# Shaping a minibinder against an outer-membrane protein

The target is an outer-membrane immunogenic protein from Alphaproteobacteria. Its binding site is a largely hydrophobic surface of strands and adjoining loops, rich in phenylalanine and proline.

Target sequence: MNKSILATAALAASAATALAADLPSLKAPPPVFVPPPVIWTGFYVGLNAGYNFSNNNNNLVTSAPLLPGAGIFTWALSANAVLPAQNNGFIGGGQAGYNWQFARNFLVGVEADIQGVAASGGSKTALTAVPFATTVFFTTYNARRNLDYLGTVRGRVGFLFTPTLLVYGTGGLAYGGIRSDLGLFQFSTIAPFGVGASSYSNTRVGWTAGGGVEWMFWPNWSAKVEYLYYDLGRVTNAFALIRVPPGIGLYAATQSADRFNGNIVRAGINYHFNWGAAPILASY

The binder is a 91-residue minibinder with both strands and helices.

Starting sequence: HHHGKIVKIKGREIFMPDSEMLKYMIAEYLAEEGTTEQDLKTAYKGGMMAYNGAREAQKDVKSEEEQDIVDYVFNLANALMEVAEEALAAL

This is the structural model for those sequences.
Amino acid sequence: MNKSILATAALAASAATALAADLPSLKAPPPVFVPPPVIWTGFYVGLNAGYNFSNNNNNLVTSAPLLPGAGIFTWALSANAVLPAQNNGFIGGGQAGYNWQFARNFLVGVEADIQGVAASGGSKTALTAVPFATTVFFTTYNARRNLDYLGTVRGRVGFLFTPTLLVYGTGGLAYGGIRSDLGLFQFSTIAPFGVGASSYSNTRVGWTAGGGVEWMFWPNWSAKVEYLYYDLGRVTNAFALIRVPPGIGLYAATQSADRFNGNIVRAGINYHFNWGAAPILASY
Amino acid sequence: HHHGKIVKIKGREIFMPDSEMLKYMIAEYLAEEGTTEQDLKTAYKGGMMAYNGAREAQKDVKSEEEQDIVDYVFNLANALMEVAEEALAAL
């Protein structure tokens, strides 16, 4: 053996001697079961920011005549359109939840969140033209829709690919404040003007589902990237079309059906309270 | 002098009045007994909606027929807003 091998052997023997000094039964503690770190169990709170991609699902406007006559029939039926209405925008808010880590690598939890939706309101204008005899019935539409806030109450189920890297699926209840407004104006060369409007504002309850990745990058701190689909359902409003100036009064029964669903991509930061995750014993 | 033109829309011959004829017809409609200030404001807002509808439709014009429709709606919207505004000022 050369001097480098002997020096290496001496260093290894010194390290082995230090390790072997811990083997005698008088110095060795009883065998200690050290459970895996349970760093996820407990309450957490956090903040999120992201973007809402509302589905461009149709606001369906349909209309039926209330009075007899071929002209009135065509006038009423000409108020029919499919309106694309997007309300994309930034979101931001907060979450709180509780995690139960079990079987080393599995996690279940519950989470509640609330976020505001910025610049979500949109206005769309459309024009339709329906010929009748020697004239045309024109209809203009102005639709506005907003998602003012969105909140969820979700369960999640996940797997820890490392002690700090969580991949999860999630789903549950969604709720949000919505507004759906429609203005409608009809005109032609042979009839006075027709108008109609509807307005809806309320909290709607629906469902959400998605998944994400959460990484504990610092003790008690995690970051997540999350995708959620939400569906608050379809809102149907009935209203009448009215002649302006007044004369025959109401000439059509009209309906707007508007669906509030979309996709969220967001990032978040959580602080975890490790109250249920104390190490039970360590031999060191 | 003829106060408009005839255009084809979906195989029908449609008479489209010029701006002067449109203003006259709109003024008669808005002068009907029982017309209120709110009705005039509604007509003005309707003209704004029609103008904006024509602007959106202009983006997707693919034919001479569609262009004739959009041009006519611009003329109608402007006439409606003008006549309604004049009627409001006379109150």
């Amino acid at each position: 053996m050369n001097k480098s091998i002997l020096a290496t052997a001496a260093l290894a023997a010194s390290a082995a001697t230090a390790l072997a000094a811990d083997l005698p039964s008088l110095k060795a503690p009883p065998p200690v079961f050290v459970p895996p770190p349970v760093i996820w169990t407990g309450f957490y709170v956090g903040l999120n920011a992201g973007y809402n991609f509302s589905n461009n699902n149709n606001n369906l406007v349909t209309s039926a005549p209330l009075l007899p006559g071929a002209g009135i029939f065509t006038w009423a039926l000409s108020a029919n359109a499919v309106l694309p209405a997007q309300n994309n925008g930034f979101i931001g808010g907060g979450q709180a939840g509780y995690n139960w880590q079990f079987a080393r690598n599995f996690l279940v939890g519950v989470e509640a969140d609330i976020q505001g939706v910025a610049a979500s309101g949109g206005s769309k204008t459309a024009l339709t033209a329906v010929p009748f005899a020697t004239t045309v019935f024109f209809t203009t539409y102005n639709a506005r829709r907003n998602l003012d806030y969105l909140g969820t109450v979700r369960g999640r189920v996940g797997f820890l690919f490392t002690p700090t890297l969580l991949v999860y699926g999630t789903g549950g209840l969604a709720y949000g404040g919505i507004r759906s407004d429609l203005g409608l104006f009809q005109f032609s060369t042979i009839a006075p003007f027709g108008v109609g409007a509807s307005s809806y504002s309320n909290t709607r309850v629906g469902w959400t589902a998605g998944g994400g990745v959460e990484w504990m990058f610092w003790p008690n701190w995690s970051a997540k990237v999350e995708y959620l689909y939400y569906d608050l359902g379809r809102v149907t409003n009935a209203f009448a079309l009215i002649r302006v100036p007044p004369g025959i009064g109401l000439y059509a029964a009209t309906q707007s059906a508007d669906r509030f669903n979309g996709n969220i991509v967001r990032a978040g930061i959580n602080y975890h309270f490790n109250w249920g995750a104390a190490p039970i014993l360590a031999s060191y | 002098h003829h106060h408009g033109k005839i255009v084809k829309i979906k195989g029908r011959e449609i008479f489209m009045p010029d701006s002067e004829m449109l203003k006259y017809m709109i003024a008669e409609y808005l002068a009907e007994e029982g017309t209120t200030e709110q009705d005039l404001k509604t007509a003005y807002k309707g003209g704004m909606m029609a103008y904006n509808g024509a602007r959106e439709a202009q983006k997707d014009v693919k034919s001479e027929e569609e262009q004739d429709i959009v041009d006519y709606v611009f003329n109608l919207a402007n006439a409606l807003m003008e006549v309604a505004e004049e009627a409001l000022a006379a109150l």

All structures and outcomes here come from computation, not experiment. Each design makes replacements in the current lead, which is initially the starting binder. Target residues are marked as such; all others are the binder's.

## 1. I14L and T42V

I14, in strand 2, packs against target T134, T135 and V136. T42, in helix 2, meets target V195. Does the I14L/T42V design retain, exceed or fall short of the starting binding?

Result: It is predicted to fall far short, with no reliable placement on the target. Leucine changes the branching and valine removes a hydroxyl, so either could spoil the fit.

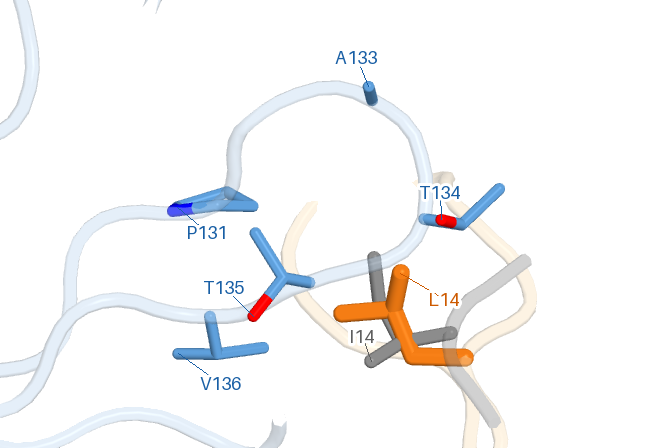
I14L near target P131 and A133 to V136, with the old side chain gray, the new one orange and target residues blue. These views use one predicted model apiece and draw its polar contacts as dashes; only those that persist from model to model count as bonds in the text.

## 2. L30M and G34M

L30, in helix 1, grazes target P245, and loop residue G34 grazes target P246. Does the L30M/G34M design gain or lose affinity?

Result: It loses much of its predicted affinity, and its position becomes uncertain. Such light original contacts do not explain the loss.

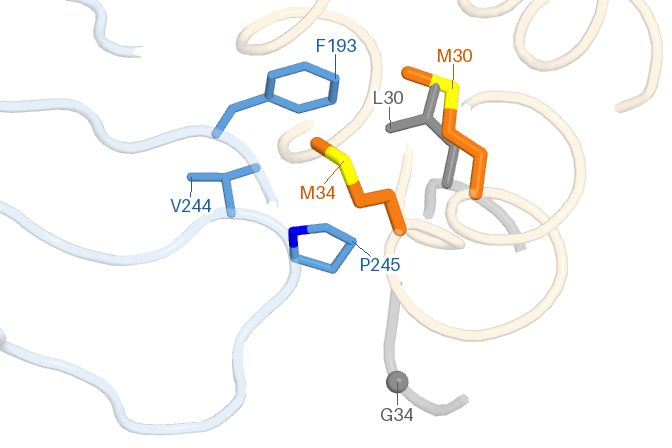
L30M and G34M, overlaid on the lead's pose, near target F193, V244 and P245.

## 3. Y29F and E32T

In helix 1, Y29 rests on target P192, while E32 forms a salt bridge with target R243 and touches target P245. How do Y29F and E32T rate as a modification?

Result: Very harmful, most likely, as no dependable complex is predicted. The missing hydroxyl, the missing charge or both may be responsible.

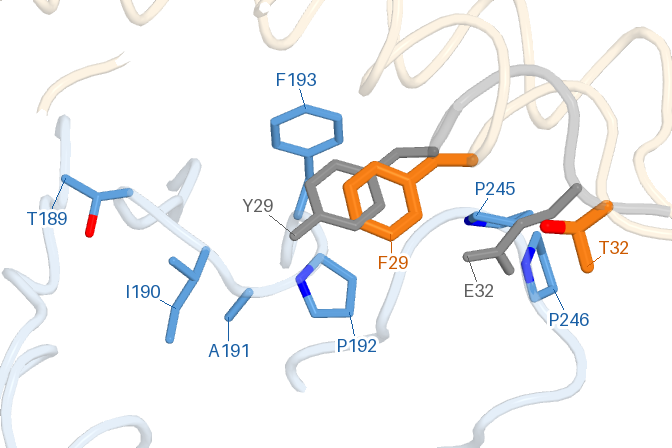
Y29F and E32T near target T189 to F193, P245 and P246.

## 4. G34E and T35A

In the loop after helix 1, G34 brushes target P246 and T35 lies against target P245. With G34E and T35A, does binding match, exceed or fall short of the current lead's?

Result: Predicted binding far exceeds it, and this design becomes the current lead. E34 makes no steady target contact, and A35 only skims target P245. Nearby, however, Y29 gains a hydrogen bond to the backbone of target V244 and packing with target P245, while E33 takes over from E32 in the salt bridge to target R243. The pair may help by resettling the end of helix 1, though neither replacement can be credited alone.

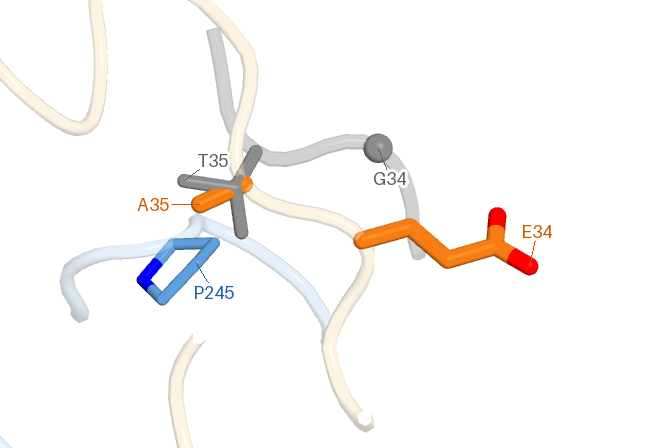
G34E and T35A near target P245.

## 5. V73W

V73, in helix 3, sits against target L127, F138 and F187. Does V73W gain or lose affinity?

Result: Computed affinity drops steeply, and no convincing bound arrangement remains. Tryptophan is probably too large for a space that valine already fills.

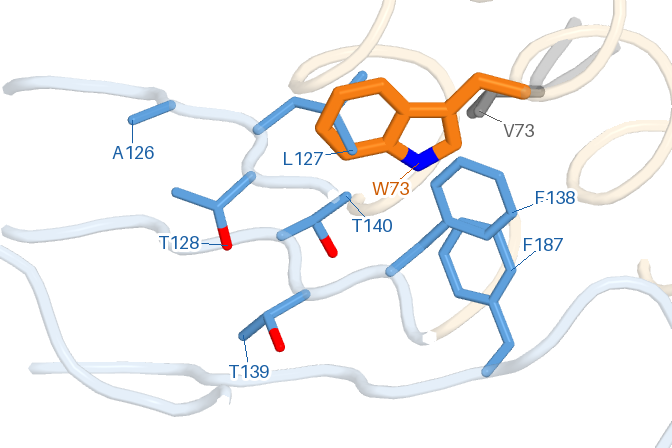
V73W, overlaid on the lead's pose, near target L127, F138, T140 and F187.

## 6. R12H

R12, in strand 2, lightly touches target P131, F132 and A133. How does R12H rate as a change to binding?

Result: It is predicted to be very harmful, leaving the binder's placement unresolved. Arginine's reach or charge may matter, but its faint contacts offer no clear explanation.

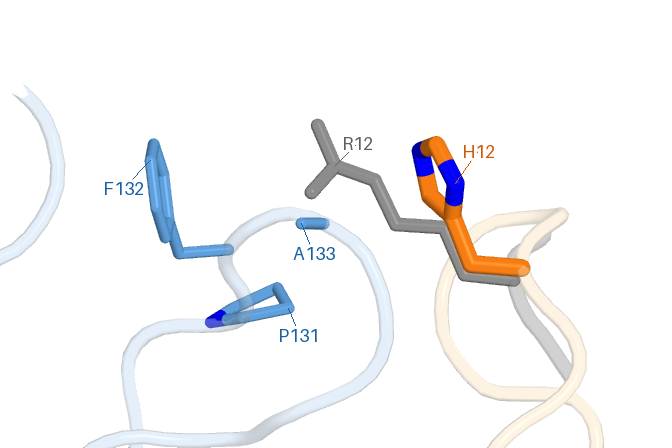
R12H, overlaid on the lead's pose, near target P131, F132 and A133.

## 7. G46L and E56H

In helix 2, G46 just reaches target F185, and E56 rests on target T125. Does the G46L/E56H design retain, exceed or fall short of the current lead's binding?

Result: Modelled binding falls far short, with no trustworthy complex. Leucine may crowd a spot where glycine lets the helix approach closely, although E56H could also contribute.

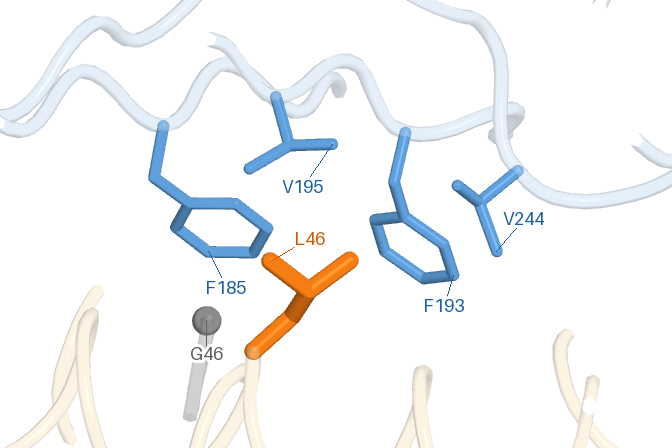
G46L near target F185, F193, V195 and V244.

## 8. K10L and Y29A

Loop residue K10 contacts target P131. Y29 nestles among target A191, P192, F193 and P245 and hydrogen-bonds to the backbone of target V244. Do K10L and Y29A raise or lower affinity?

Result: Expected affinity is much lower, and the binding geometry is unclear. Losing tyrosine's ring and hydroxyl is a plausible cause, but its effect cannot be separated from that of K10L.

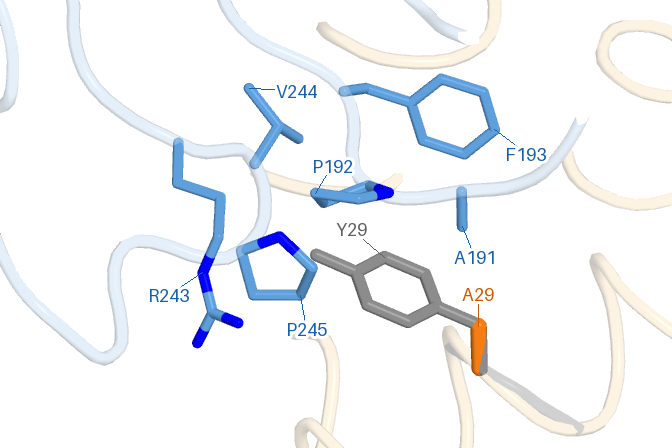
Y29A, overlaid on the lead's pose, near target A191 to F193 and R243 to P245.

## 9. P17Q

P17, in strand 2, makes glancing contact with target T189 and I190. Is P17Q beneficial, harmful or neutral?

Result: Very harmful, most likely, since the prediction yields no settled placement. Proline restricts the backbone, so it may matter more for the binder's shape than for direct contact.

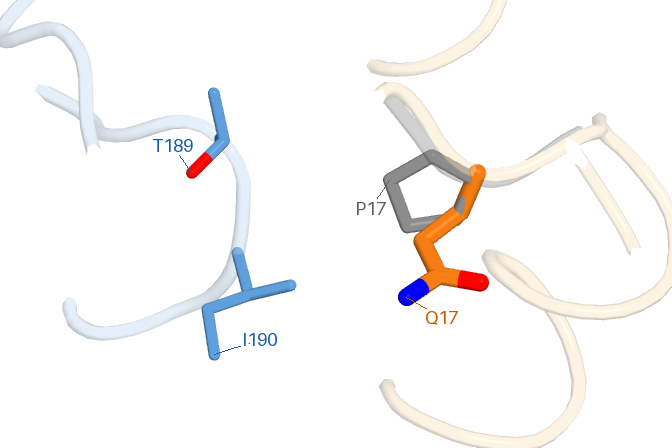
P17Q, overlaid on the lead's pose, near target T189 and I190.

## 10. R12Q and Y29F

R12 skims target P131 to A133, while Y29 packs between target loops and bonds to the backbone of target V244. With R12Q and Y29F, does binding match, exceed or fall short of the current lead's?

Result: It is predicted to fall short. Q12 gains a hydrogen bond to the backbone of target A133. F29 keeps the ring's packing and adds target R243, but loses its hydrogen bond. That loss may outweigh the gains.

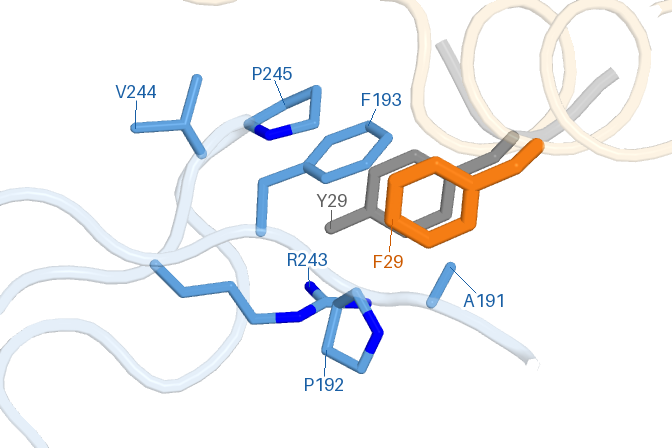
Y29F near target A191 to F193 and R243 to P245.

## 11. K10L and V73W

K10 leans on target P131 from its loop, and V73 meets target L127, F138 and F187 from helix 3. Does the K10L/V73W design gain or lose affinity?

Result: The predicted loss is large, with no credible bound position. V73W alone does similar damage in design 5, so crowding could suffice, and the effect of K10L remains unknown.

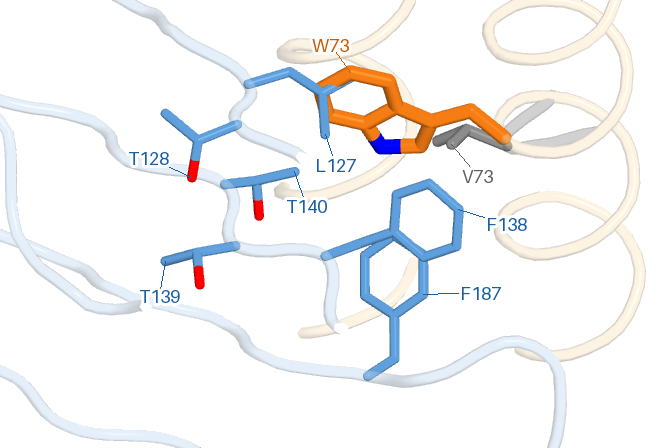
V73W, overlaid on the lead's pose, near target L127, F138, T140 and F187.

## 12. Y29F

Y29 offers its ring to target A191, P192, F193 and P245, and a hydrogen bond to the backbone of target V244. How does Y29F rate by itself?

Result: Harmful, according to the prediction. F29 contacts target P192, F193, R243 and P245, but the hydrogen bond and the contact with target A191 disappear. Only the hydroxyl is removed, which suggests that it anchors the ring and could account for design 10 as well.

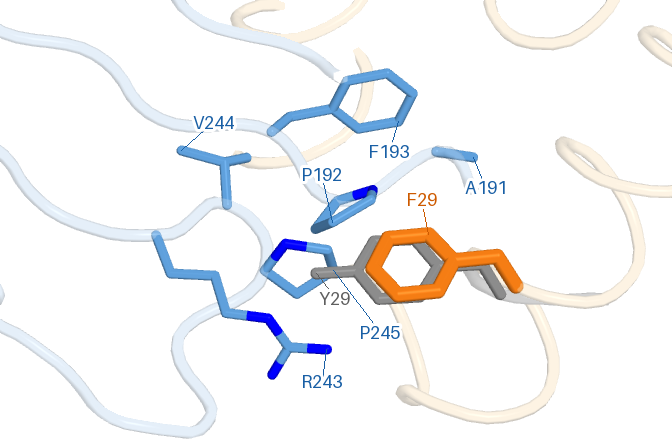
Y29F near target A191 to F193 and R243 to P245.

## 13. L76Y

L76, in helix 3, lies against target F187. Does L76Y retain, exceed or fall short of the current lead's binding?

Result: It is predicted to exceed it and becomes the current lead, keeping G34E and T35A. Y76 reaches target F185 as well as target F187, probably because a broad ring suits this aromatic patch. Elsewhere, Y29 gains a hydrogen bond to target R243, L30 meets target F193, and D39 meets target V244.

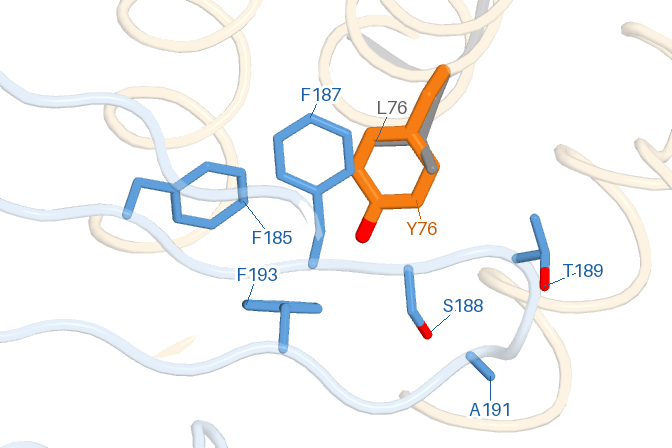
L76Y near target F185, F187, T189 and F193.

## 14. M16I and D39Y

M16, in strand 2, grazes target F138 and T189. D39, in helix 2, rests against target V244 and P245. Do M16I and D39Y raise or lower affinity?

Result: They lower the computed affinity. I16 brushes only target T189, Y39 keeps the same partners as aspartate, and I9 loses its packing with target P131. The added ring appears to bring little, but the contacts do not show which replacement is costly.

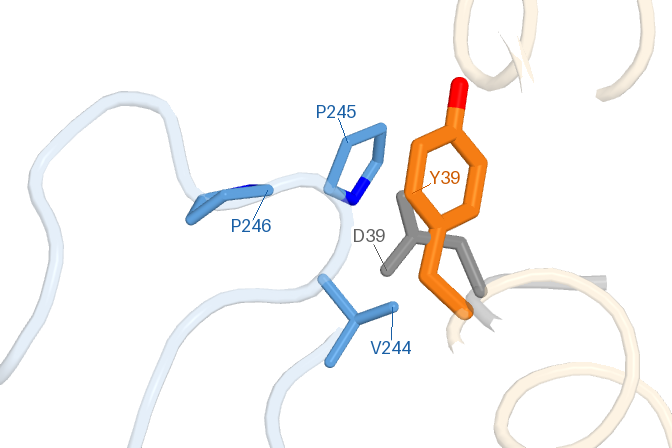
D39Y near target V244, P245 and P246.

## 15. Y29F and Y76V

Between the target loops, Y29 now hydrogen-bonds to target R243 and the backbone of target V244. Y76 spans target F185 and F187. How do Y29F and Y76V rate together?

Result: The prediction rates them harmful. F29 keeps much of the packing without the hydrogen bonds, and V76 reaches only target F187. I9, M25 and L30 also lose their packing with target P131, I190 and F193, respectively. Designs 12 and 13 suggest that both replacements could contribute.

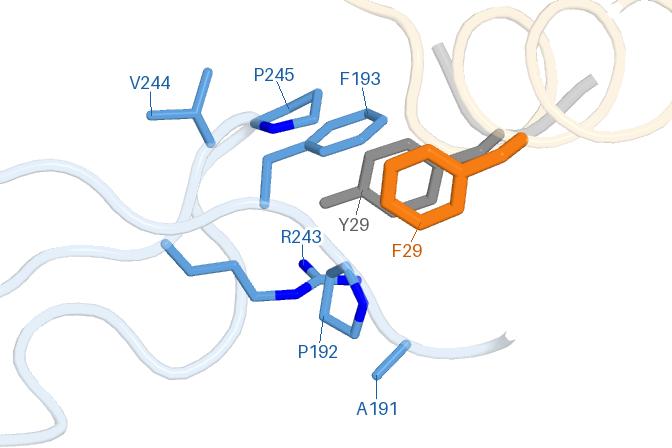
Y29F near target A191 to F193 and R243 to P245.

## 16. Y29R and G46L

Y29 bridges target A191 to F193 and target R243 to P245, while G46 lightly meets target F185. Does the Y29R/G46L design gain or lose affinity?

Result: Predicted affinity falls sharply, and no reliable complex emerges. Arginine lacks the aromatic ring and may repel target R243. G46L also appears in design 7, so it is suspect, though never tested alone.

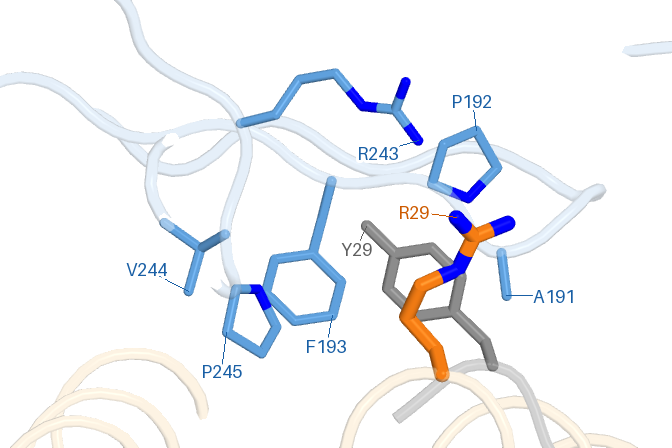
Y29R near target A191 to F193 and R243 to P245.

## What the target wants

Design 13 ranks best overall. It carries G34E, T35A and L76Y and is predicted to bind far better than the start.

Final sequence: HHHGKIVKIKGREIFMPDSEMLKYMIAEYLAEEEATEQDLKTAYKGGMMAYNGAREAQKDVKSEEEQDIVDYVFNYANALMEVAEEALAAL

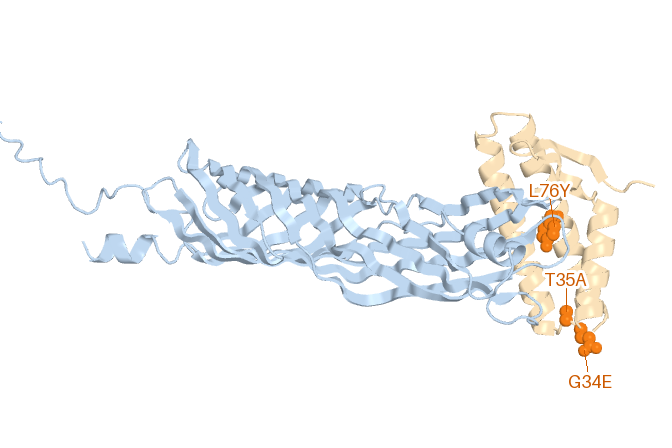
The final complex, with the target pale blue, the binder pale orange and side chains that differ from the start as orange spheres.

At the target's loops, the predictions favor tyrosine at binder position 29, where it combines ring packing with hydrogen bonds to target R243 and the backbone of target V244. An acidic E33 supplies the salt bridge to target R243. E34 and A35 are favored as a pair, apparently for indirect reasons.

On the target's strands, the predictions favor hydrophobic side chains sized to fit: tyrosine at 76 across target F185 and F187, but compact valine at 73. M49, A50, I69, Y72 and L80 complete this modelled surface, while I9, K10, R12 and I14 cover the region from target P131 to V136.

The predictions argue against removing the hydroxyl at 29 and against tryptophan at 73, histidine at 12 or glutamine at 17. Bulk at 46 also looks risky, on less direct evidence. A residue with only light target contact is not necessarily safe to replace.